Engineer: The target is a bacterial Rrf2 family transcriptional regulator: MILSKACTYGLLAAFYVAKENEHEYVSIREMSNDLNISFHFLTKILQKLTSYGLMHSHKGPKGGVSLTREPRLISLKEIILAIDGDAVFTHCILGLPGCGHQKPCPIHHEWAPVRDNFLKMVANTTLADSSEGIRDLHYRIKME

The starting design is a 90-residue minibinder: DEEEELEDRMDEKILKMIDKNMKKNGFKDFDELIDNEDLRMLIDYKLEEVKEKVFKMFREGYSYKELMKYLEKEVDKALDKIFREFKKEQ

Co-folded model of the target and the binder:
């Protein structure tokens, strides 16, 4: 996987919250059930997004999380940076230490354009572009 | 309702206990847990098992103090064992 599992869950959670614009706060327990992500792990991921200023959290019976900005203003890159940092944008496909601009691996010339196009895609895609239908894809999210 | 409130209190306590046991056992951050599917599934299974027992005790009339004492004991024991075994494999 190009993205960590934590990052994948963070993206799913961000899209989920972006779609739920009818509520001031999105219930973490409802999100956990709909996304099939354990409550405790989802909560820790959301805390990471909150600490990076991408979400607000609110305690209490009607509490949960919300986005700090309009979905159209939040890129996928911001979510990835908050959870995985910039490693996916700078790493060697072979996983070798020191690979990159200083000591390119044997396939760096082939990999670098692919990685750069991925960076462009996530930088130019927002939570508004892909937020629809996440609940309708519930069965695709569940693991068998 | 009362069970929903109990679950919220349990989950809040469990989150703190996960943090405590991670530090105790040398974990750098939470991503180390999330990215290991077997570890996640084992933790989820054990936590669900303990929470189900607490709900059963609640329905049998145990006090909040008794419920939280049971929760703390069993969650701490389960997490400590799970994290120790994981670090031994590294």
């Amino acid at each position: 996987m190009i993205l960590s599992k934590a990052c994948t869950y963070g993206l799913l959670a961000a899209f989920y919250v972006a779609k739920e614009n009818e509520h001031e706060y999105v219930s973490i327990r409802e999100m956990s059930n709909d996304l099939n992500i354990s409550f405790h792990f989802l909560t820790k991921i959301l805390q990471k997004l909150t600490s990076y200023g991408l979400m607000h959290s609110h305690k209490g019976p009607k509490g949960g999380v919300s986005l700090t900005r309009e979905p159209r203003l939040i890129s996928l890159k911001e979510i990835i940076l908050a959870i995985d940092g910039d490693a996916v944008f700078t790493h060697c496909i072979l996983g070798l230490p020191g690979c990159g601009h200083q000591k390119p691996c044997p396939i760096h010339h082939e990999w670098a354009p692919v990685r750069d196009n991925f960076l462009k895609m996530v930088a130019n895609t927002t939570l508004a572009d892909s937020s629809e239908g996440i609940r309708d894809l519930h069965y695709r999210i569940k693991m068998e | 309702d009362e069970e929903e409130e109990l679950e919220d209190r349990m989950d809040e306590k469990i989150l703190k206990m996960i943090d405590k046991n991670m530090k105790k056992n040398g974990f750098k951050d939470f991503d180390e847990l999330i990215d290991n599917e077997d570890l996640r599934m084992l933790i989820d299974y054990k936590l669900e098992e303990v929470k189900e027992k607490v709900f059963k005790m609640f329905r049998e009339g145990y006090s909040y103090k008794e419920l939280m004492k049971y929760l703390e004991k069993e969650v701490d024991k389960a997490l400590d064992k799970i994290f120790r075994e994981f670090k031994k494999e590294q």

Where do they meet?

Analyst: Mostly on the target's helices, where Phe39, His40, Phe41 and Ile45 lie among the positively charged Lys5, Arg29, Lys44 and Lys48. The binder uses its first two helices and the loop between them. Every structure and outcome here is computed, and none is measured.

Engineer: Does F30Q, in that loop, do anything to binding?

Analyst: Yes, it is predicted to weaken it. The binder's Phe30 rests against the target's Phe41 and Lys44, and polar glutamine probably cannot replace that ring. The variant has no reliable pose, so its contacts are unknown.

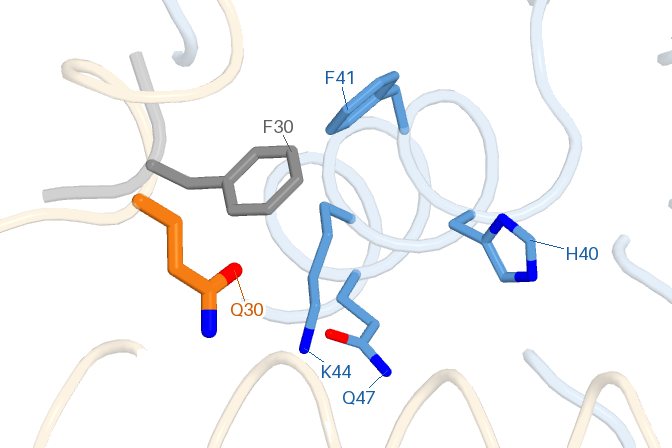
F30Q near the target's His40, Phe41 and Lys44, with the old side chain gray, the new one orange and target residues blue. The close-ups each come from a single predicted structure, whose polar contacts are dashed; a bond that most other predictions lack is treated as absent in the text.

Engineer: Would D8L tighten or loosen the grip?

Analyst: Loosen it, by prediction. Asp8, in the binder's first helix, forms a salt bridge with the target's Arg29. Leucine has no charge to offer, which may be why no clear pose emerges.

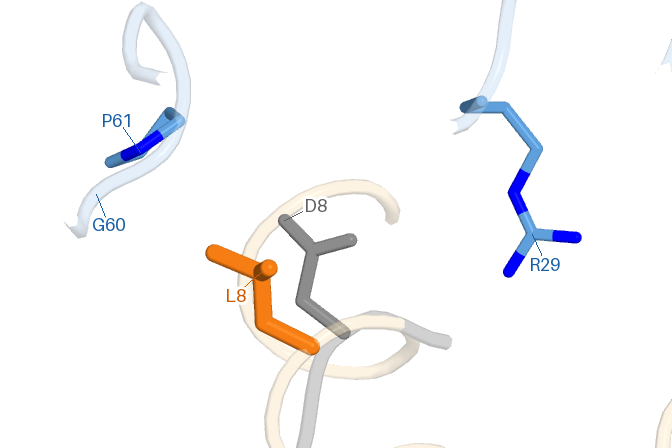
D8L beside the target's Arg29, Gly60 and Pro61.

Engineer: Is D44E stronger or weaker?

Analyst: Weaker, as modelled, with an uncertain pose. Asp44, in the binder's second helix, hydrogen-bonds to the target's Ser38 and touches Phe41. Glutamate keeps the charge but may be too long for the space.

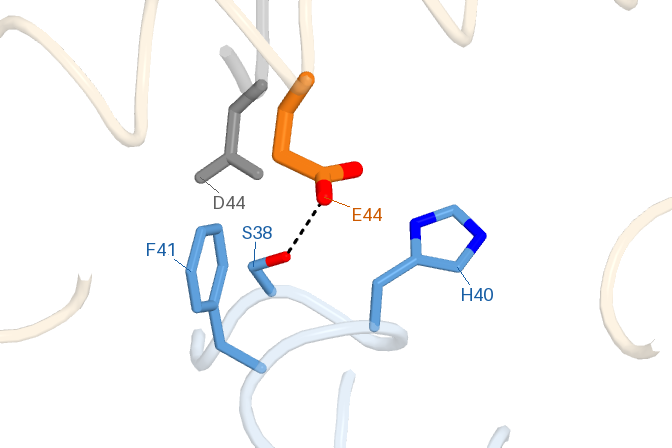
D44E beside the target's Ser38, His40 and Phe41.

Engineer: What is the impact of D44L?

Analyst: Predicted binding strength decreases, again without a settled pose. Leucine could suit the target's Phe41, but it cannot hydrogen-bond to Ser38 and is bulkier than aspartate.

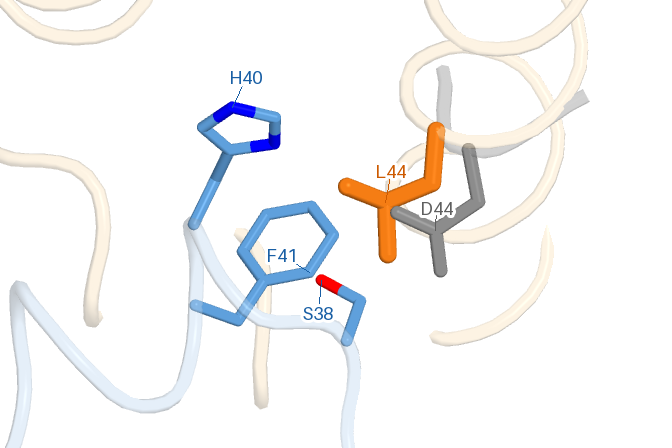
D44L laid onto the earlier pose, near the target's Ser38, His40 and Phe41.

Engineer: Do E7N, D11V and I34V together change binding?

Analyst: Yes, they are expected to weaken it. The binder's Glu7 and Asp11 both pair with the target's Arg29, while its loop residue Ile34 nestles against Lys5, Ala6, Tyr9, Phe41 and Ile45. Two charges go and a hydrophobic side chain shrinks. With no dependable pose, I cannot separate their effects.

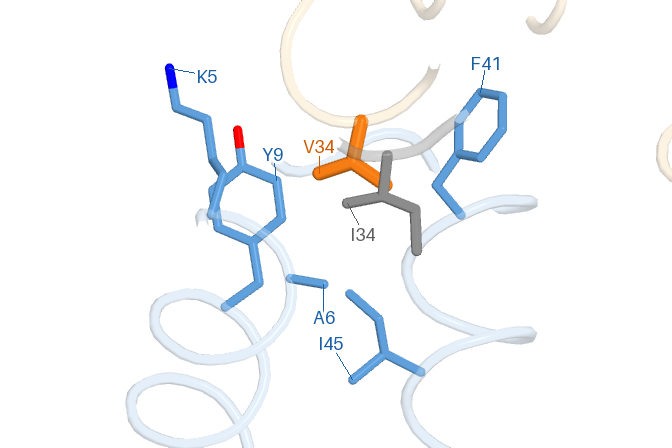
I34V among the target's Lys5, Ala6, Tyr9, Phe41 and Ile45.

Engineer: Would E12L, L15A and F30A tighten the hold or loosen it?

Analyst: Loosen it, the prediction says, and the placement is unclear. The binder's Glu12 has no steady contact, but its Leu15 lies against the target's His40, Thr43 and Lys44. Trimming both Leu15 and Phe30 to alanine plausibly removes too much packing.

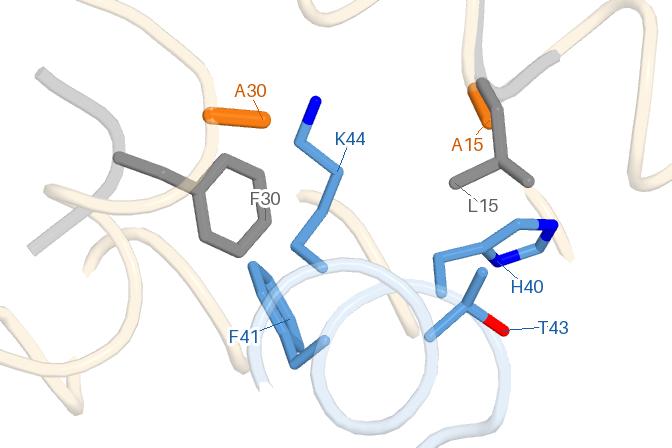
L15A and F30A laid onto the earlier pose, near the target's His40, Phe41, Thr43 and Lys44.

Engineer: Stronger or weaker with R40E and D44V?

Analyst: Stronger, as computed, so this becomes the current lead. In the binder's second helix, Arg40 hydrogen-bonds to the target's Tyr9 and touches Phe41. Glu40 keeps both contacts and adds a salt bridge to Lys5, while Val44 only grazes Ser38 and Phe41. A close approach between the binder's Asp31 and the target's Asp84 also disappears. The charge reversal is a plausible cause, but neither mutation appears alone.

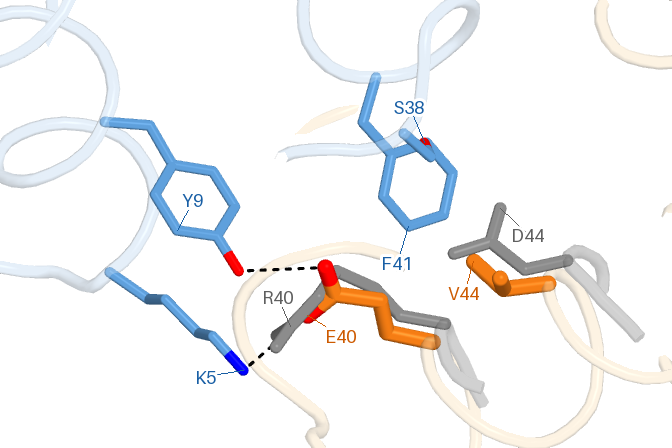
R40E and D44V with the target's Lys5, Tyr9, Ser38 and Phe41.

Engineer: How do E7Q, D19E and F30M affect that lead?

Analyst: Predicted binding strength drops sharply, and no pose is trustworthy. The binder loses Glu7's charge beside the target's Arg29, lengthens the Asp19 side chain that pairs with Lys44, and gives up the Phe30 ring. Any of these could contribute.

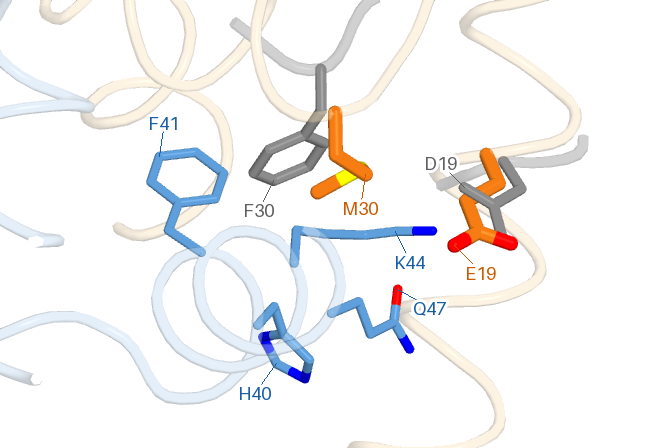
F30M and D19E laid onto the earlier pose, near the target's His40, Phe41 and Lys44.

Engineer: Does E7Q with I34P do anything?

Analyst: Yes, it greatly weakens modelled binding and leaves the pose unresolved. Glutamine cannot form a salt bridge with the target's Arg29, and proline replaces the binder's well-packed Ile34 while restricting the loop backbone. Their shares are unknown.

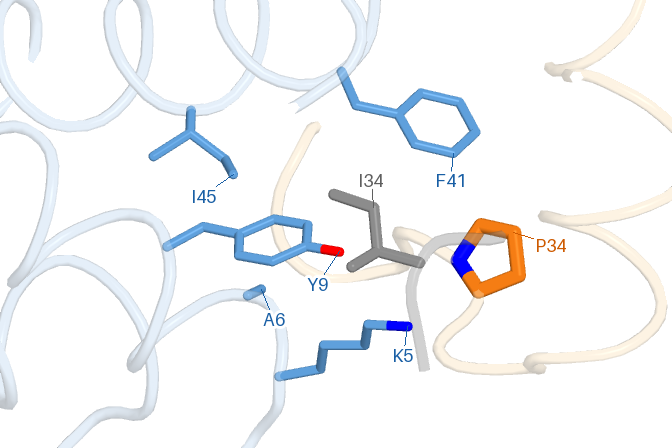
I34P laid onto the earlier pose, among the target's Lys5, Ala6, Tyr9, Phe41 and Ile45.

Engineer: Tighter or looser with I14D, L15H and D35E?

Analyst: Much looser, by prediction, with no convincing pose. The binder's Ile14 and Leu15 both lean on the target's His40, whereas its Asp35 merely brushes Ser4, Lys5 and Ala6. I suspect the cost lies in making two packing residues polar.

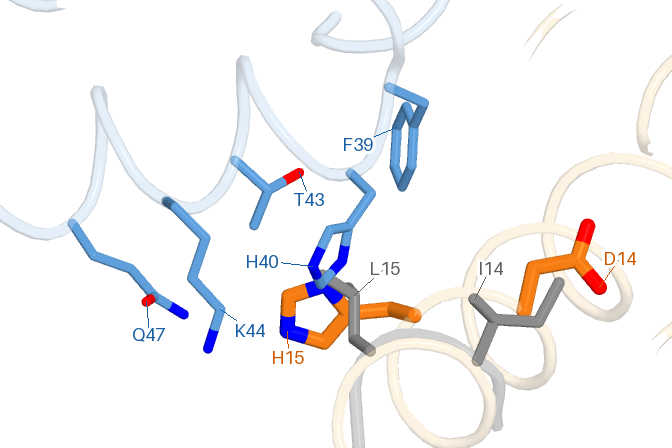
L15H and I14D near the target's Phe39, His40, Thr43 and Lys44.

Engineer: Which word fits D31L, stronger or weaker?

Analyst: Stronger, by a large predicted margin, and it joins the current lead. Asp31, in the binder's loop, forms a salt bridge with the target's Lys48. Leucine instead packs against Ala6, Lys44, Ile45 and Lys48, and the binder's Leu33 picks up Phe41, although Ile34 lets go of Ile45. Lysine has a long hydrocarbon stem, so this patch apparently rewards hydrophobic cover more than a charge pair.

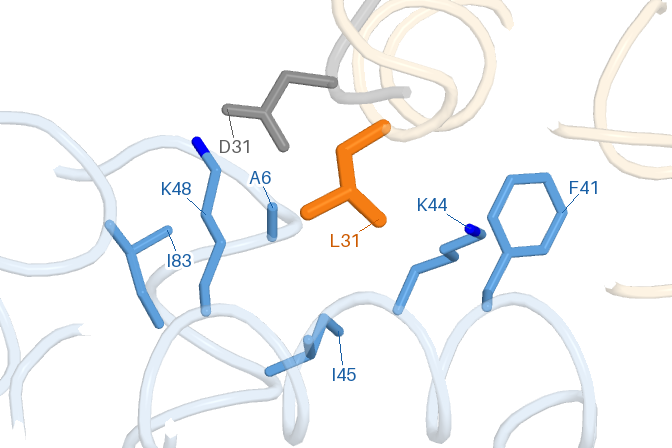
D31L among the target's Ala6, Phe41, Lys44, Ile45 and Lys48.

Engineer: What do D11V and D19R do to binding strength?

Analyst: It is predicted to fall steeply, with no firm pose. The binder's Asp11 pairs with the target's Arg29 and hydrogen-bonds to His40, and valine can do neither. Arginine at binder position 19 would bring a positive charge toward Lys44, probably turning attraction into repulsion.

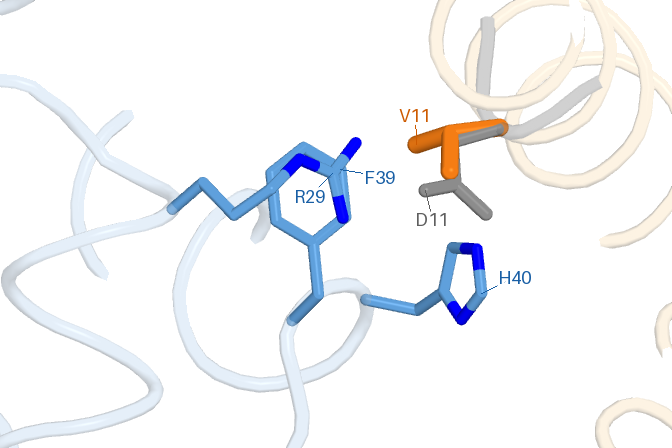
D11V laid onto the earlier pose, beside the target's Arg29, Phe39 and His40.

Engineer: Do D19E, F30M and I34P make a difference?

Analyst: Yes, computed binding is far weaker and the pose is in doubt. The binder's Phe30 and Ile34 both touch the target's Phe41, so changing both may uncover that ring. The longer acid facing Lys44 could matter too.

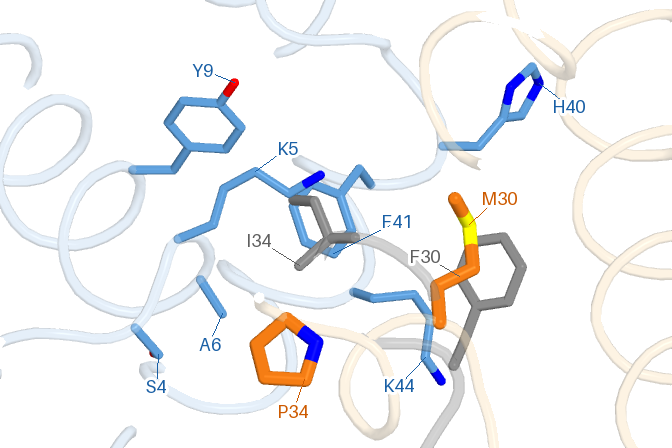
F30M and I34P near the target's Lys5, Tyr9, His40, Phe41 and Lys44.

Engineer: Would D8Y tighten or loosen the grip?

Analyst: Loosen it, as modelled. The binder's Tyr8 reaches the target's Gly60 and Pro61 and hydrogen-bonds to the Gly60 backbone, but the Arg29 salt bridge is gone and binder Leu31 slips off Lys44. Taken with D8L, this suggests the charge is worth more than the new contacts.

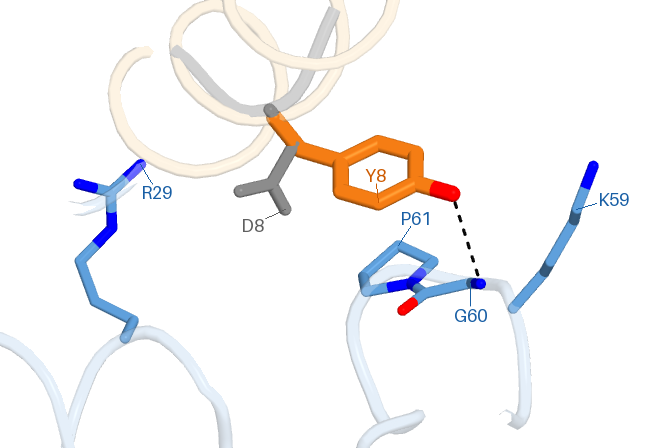
D8Y with the target's Arg29, Lys59, Gly60 and Pro61.

Engineer: Stronger or weaker with I34P, Y45K and E89S?

Analyst: Stronger, by prediction, and all three enter the current lead. Pro34 gives up isoleucine's packing, and binder positions 45 and 89, in the second and third helices, have no steady target contact before or after. The pose shifts: the binder's Leu15 gains the target's Phe39, Phe30 gains His40 and Leu31 gains Phe41, while Asp11's hydrogen bond and Ile14's packing with His40 are lost. The repacking may help, but the contacts do not reveal which mutation drives it. I34P also appears in two much poorer combinations, so its context seems to matter.

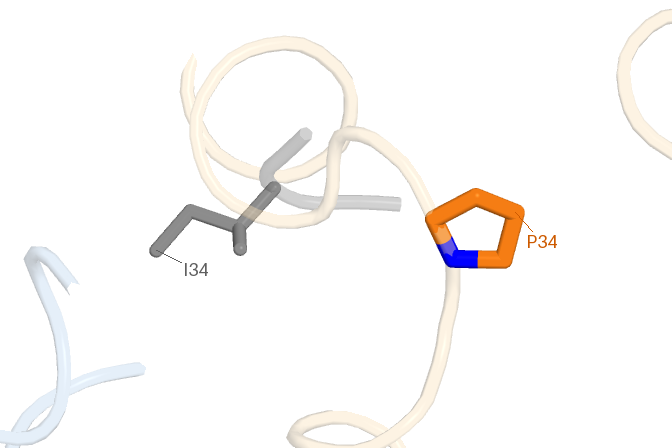
I34P with the old binder laid onto the new pose, and no target residue close enough to draw.

Engineer: What is the impact of F30M alone?

Analyst: Predicted binding strength decreases greatly. The binder's Phe30 now contacts the target's His40 and Phe41, but methionine keeps only His40. The binder's Lys51 also comes close to the like-charged Arg29. Since methionine is hydrophobic too, the ring's shape appears to be what counts.

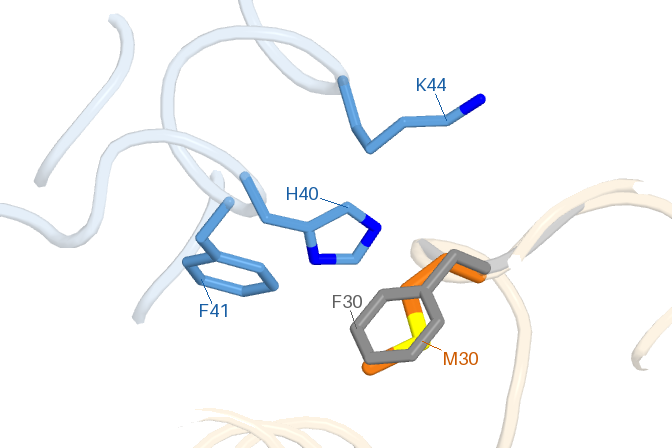
F30M beside the target's His40, Phe41 and Lys44.

Engineer: Do E7A, L15K and E37L change anything?

Analyst: Yes, they weaken expected binding. The binder's Ala7 loses the salt bridge to the target's Arg29, and Lys15 keeps His40 and Thr43 but loses Phe39. Leu37 adds Phe41 to its Lys5 contact, while binder Glu40 drops a hydrogen bond to the Phe41 backbone. The losses seem to outweigh the gain.

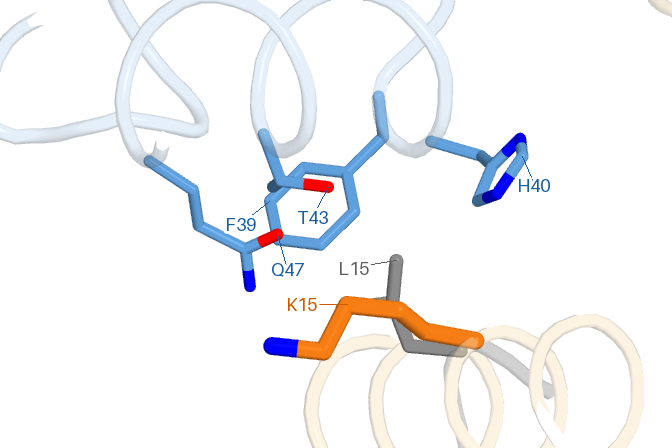
L15K near the target's Phe39, His40 and Thr43.

Engineer: Which design comes out best overall?

Analyst: The one carrying D31L, I34P, R40E, D44V, Y45K and E89S. It has a confidently modelled interface and is predicted to bind far better than the start.

Its sequence is: DEEEELEDRMDEKILKMIDKNMKKNGFKDFLELPDNEDLEMLIVKKLEEVKEKVFKMFREGYSYKELMKYLEKEVDKALDKIFREFKKSQ

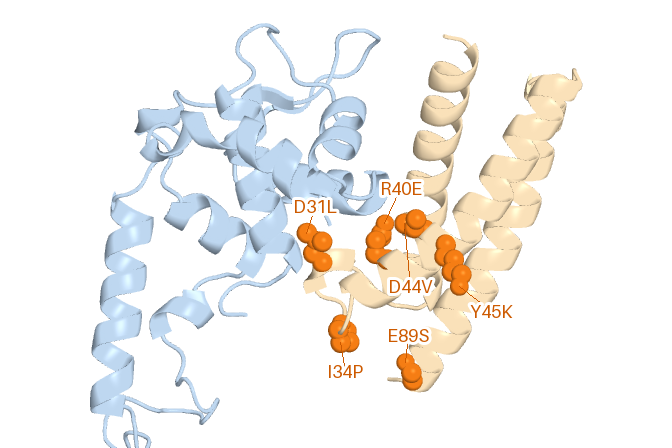
The final complex, with the target pale blue, the binder pale orange and side chains that differ from the start as orange spheres.

Engineer: So what does this target want from a binder?

Analyst: The predictions favor a hydrophobic center ringed by acids. The best single-mutation evidence supports phenylalanine at binder position 30, against the target's His40 and Phe41, leucine at 31, against Lys44, Ile45 and Lys48, and aspartate at 8, facing Arg29.

Combined mutations also favor keeping the binder's Leu15 against Phe39, His40 and Thr43, its Glu7 and Asp11 at Arg29, and its Asp19 at Lys44. In the final pose, the binder's Asp29 and Glu32 pair with Lys48, and its Glu40 hydrogen-bonds to Ser38 and His40, having left Lys5.

The predictions argue against removing the acids around the target's Arg29, replacing the binder's Phe30 ring, making its Leu15 small or polar, or putting glutamate or leucine at its position 44. Proline at binder position 34 is supported only alongside the final design's other mutations.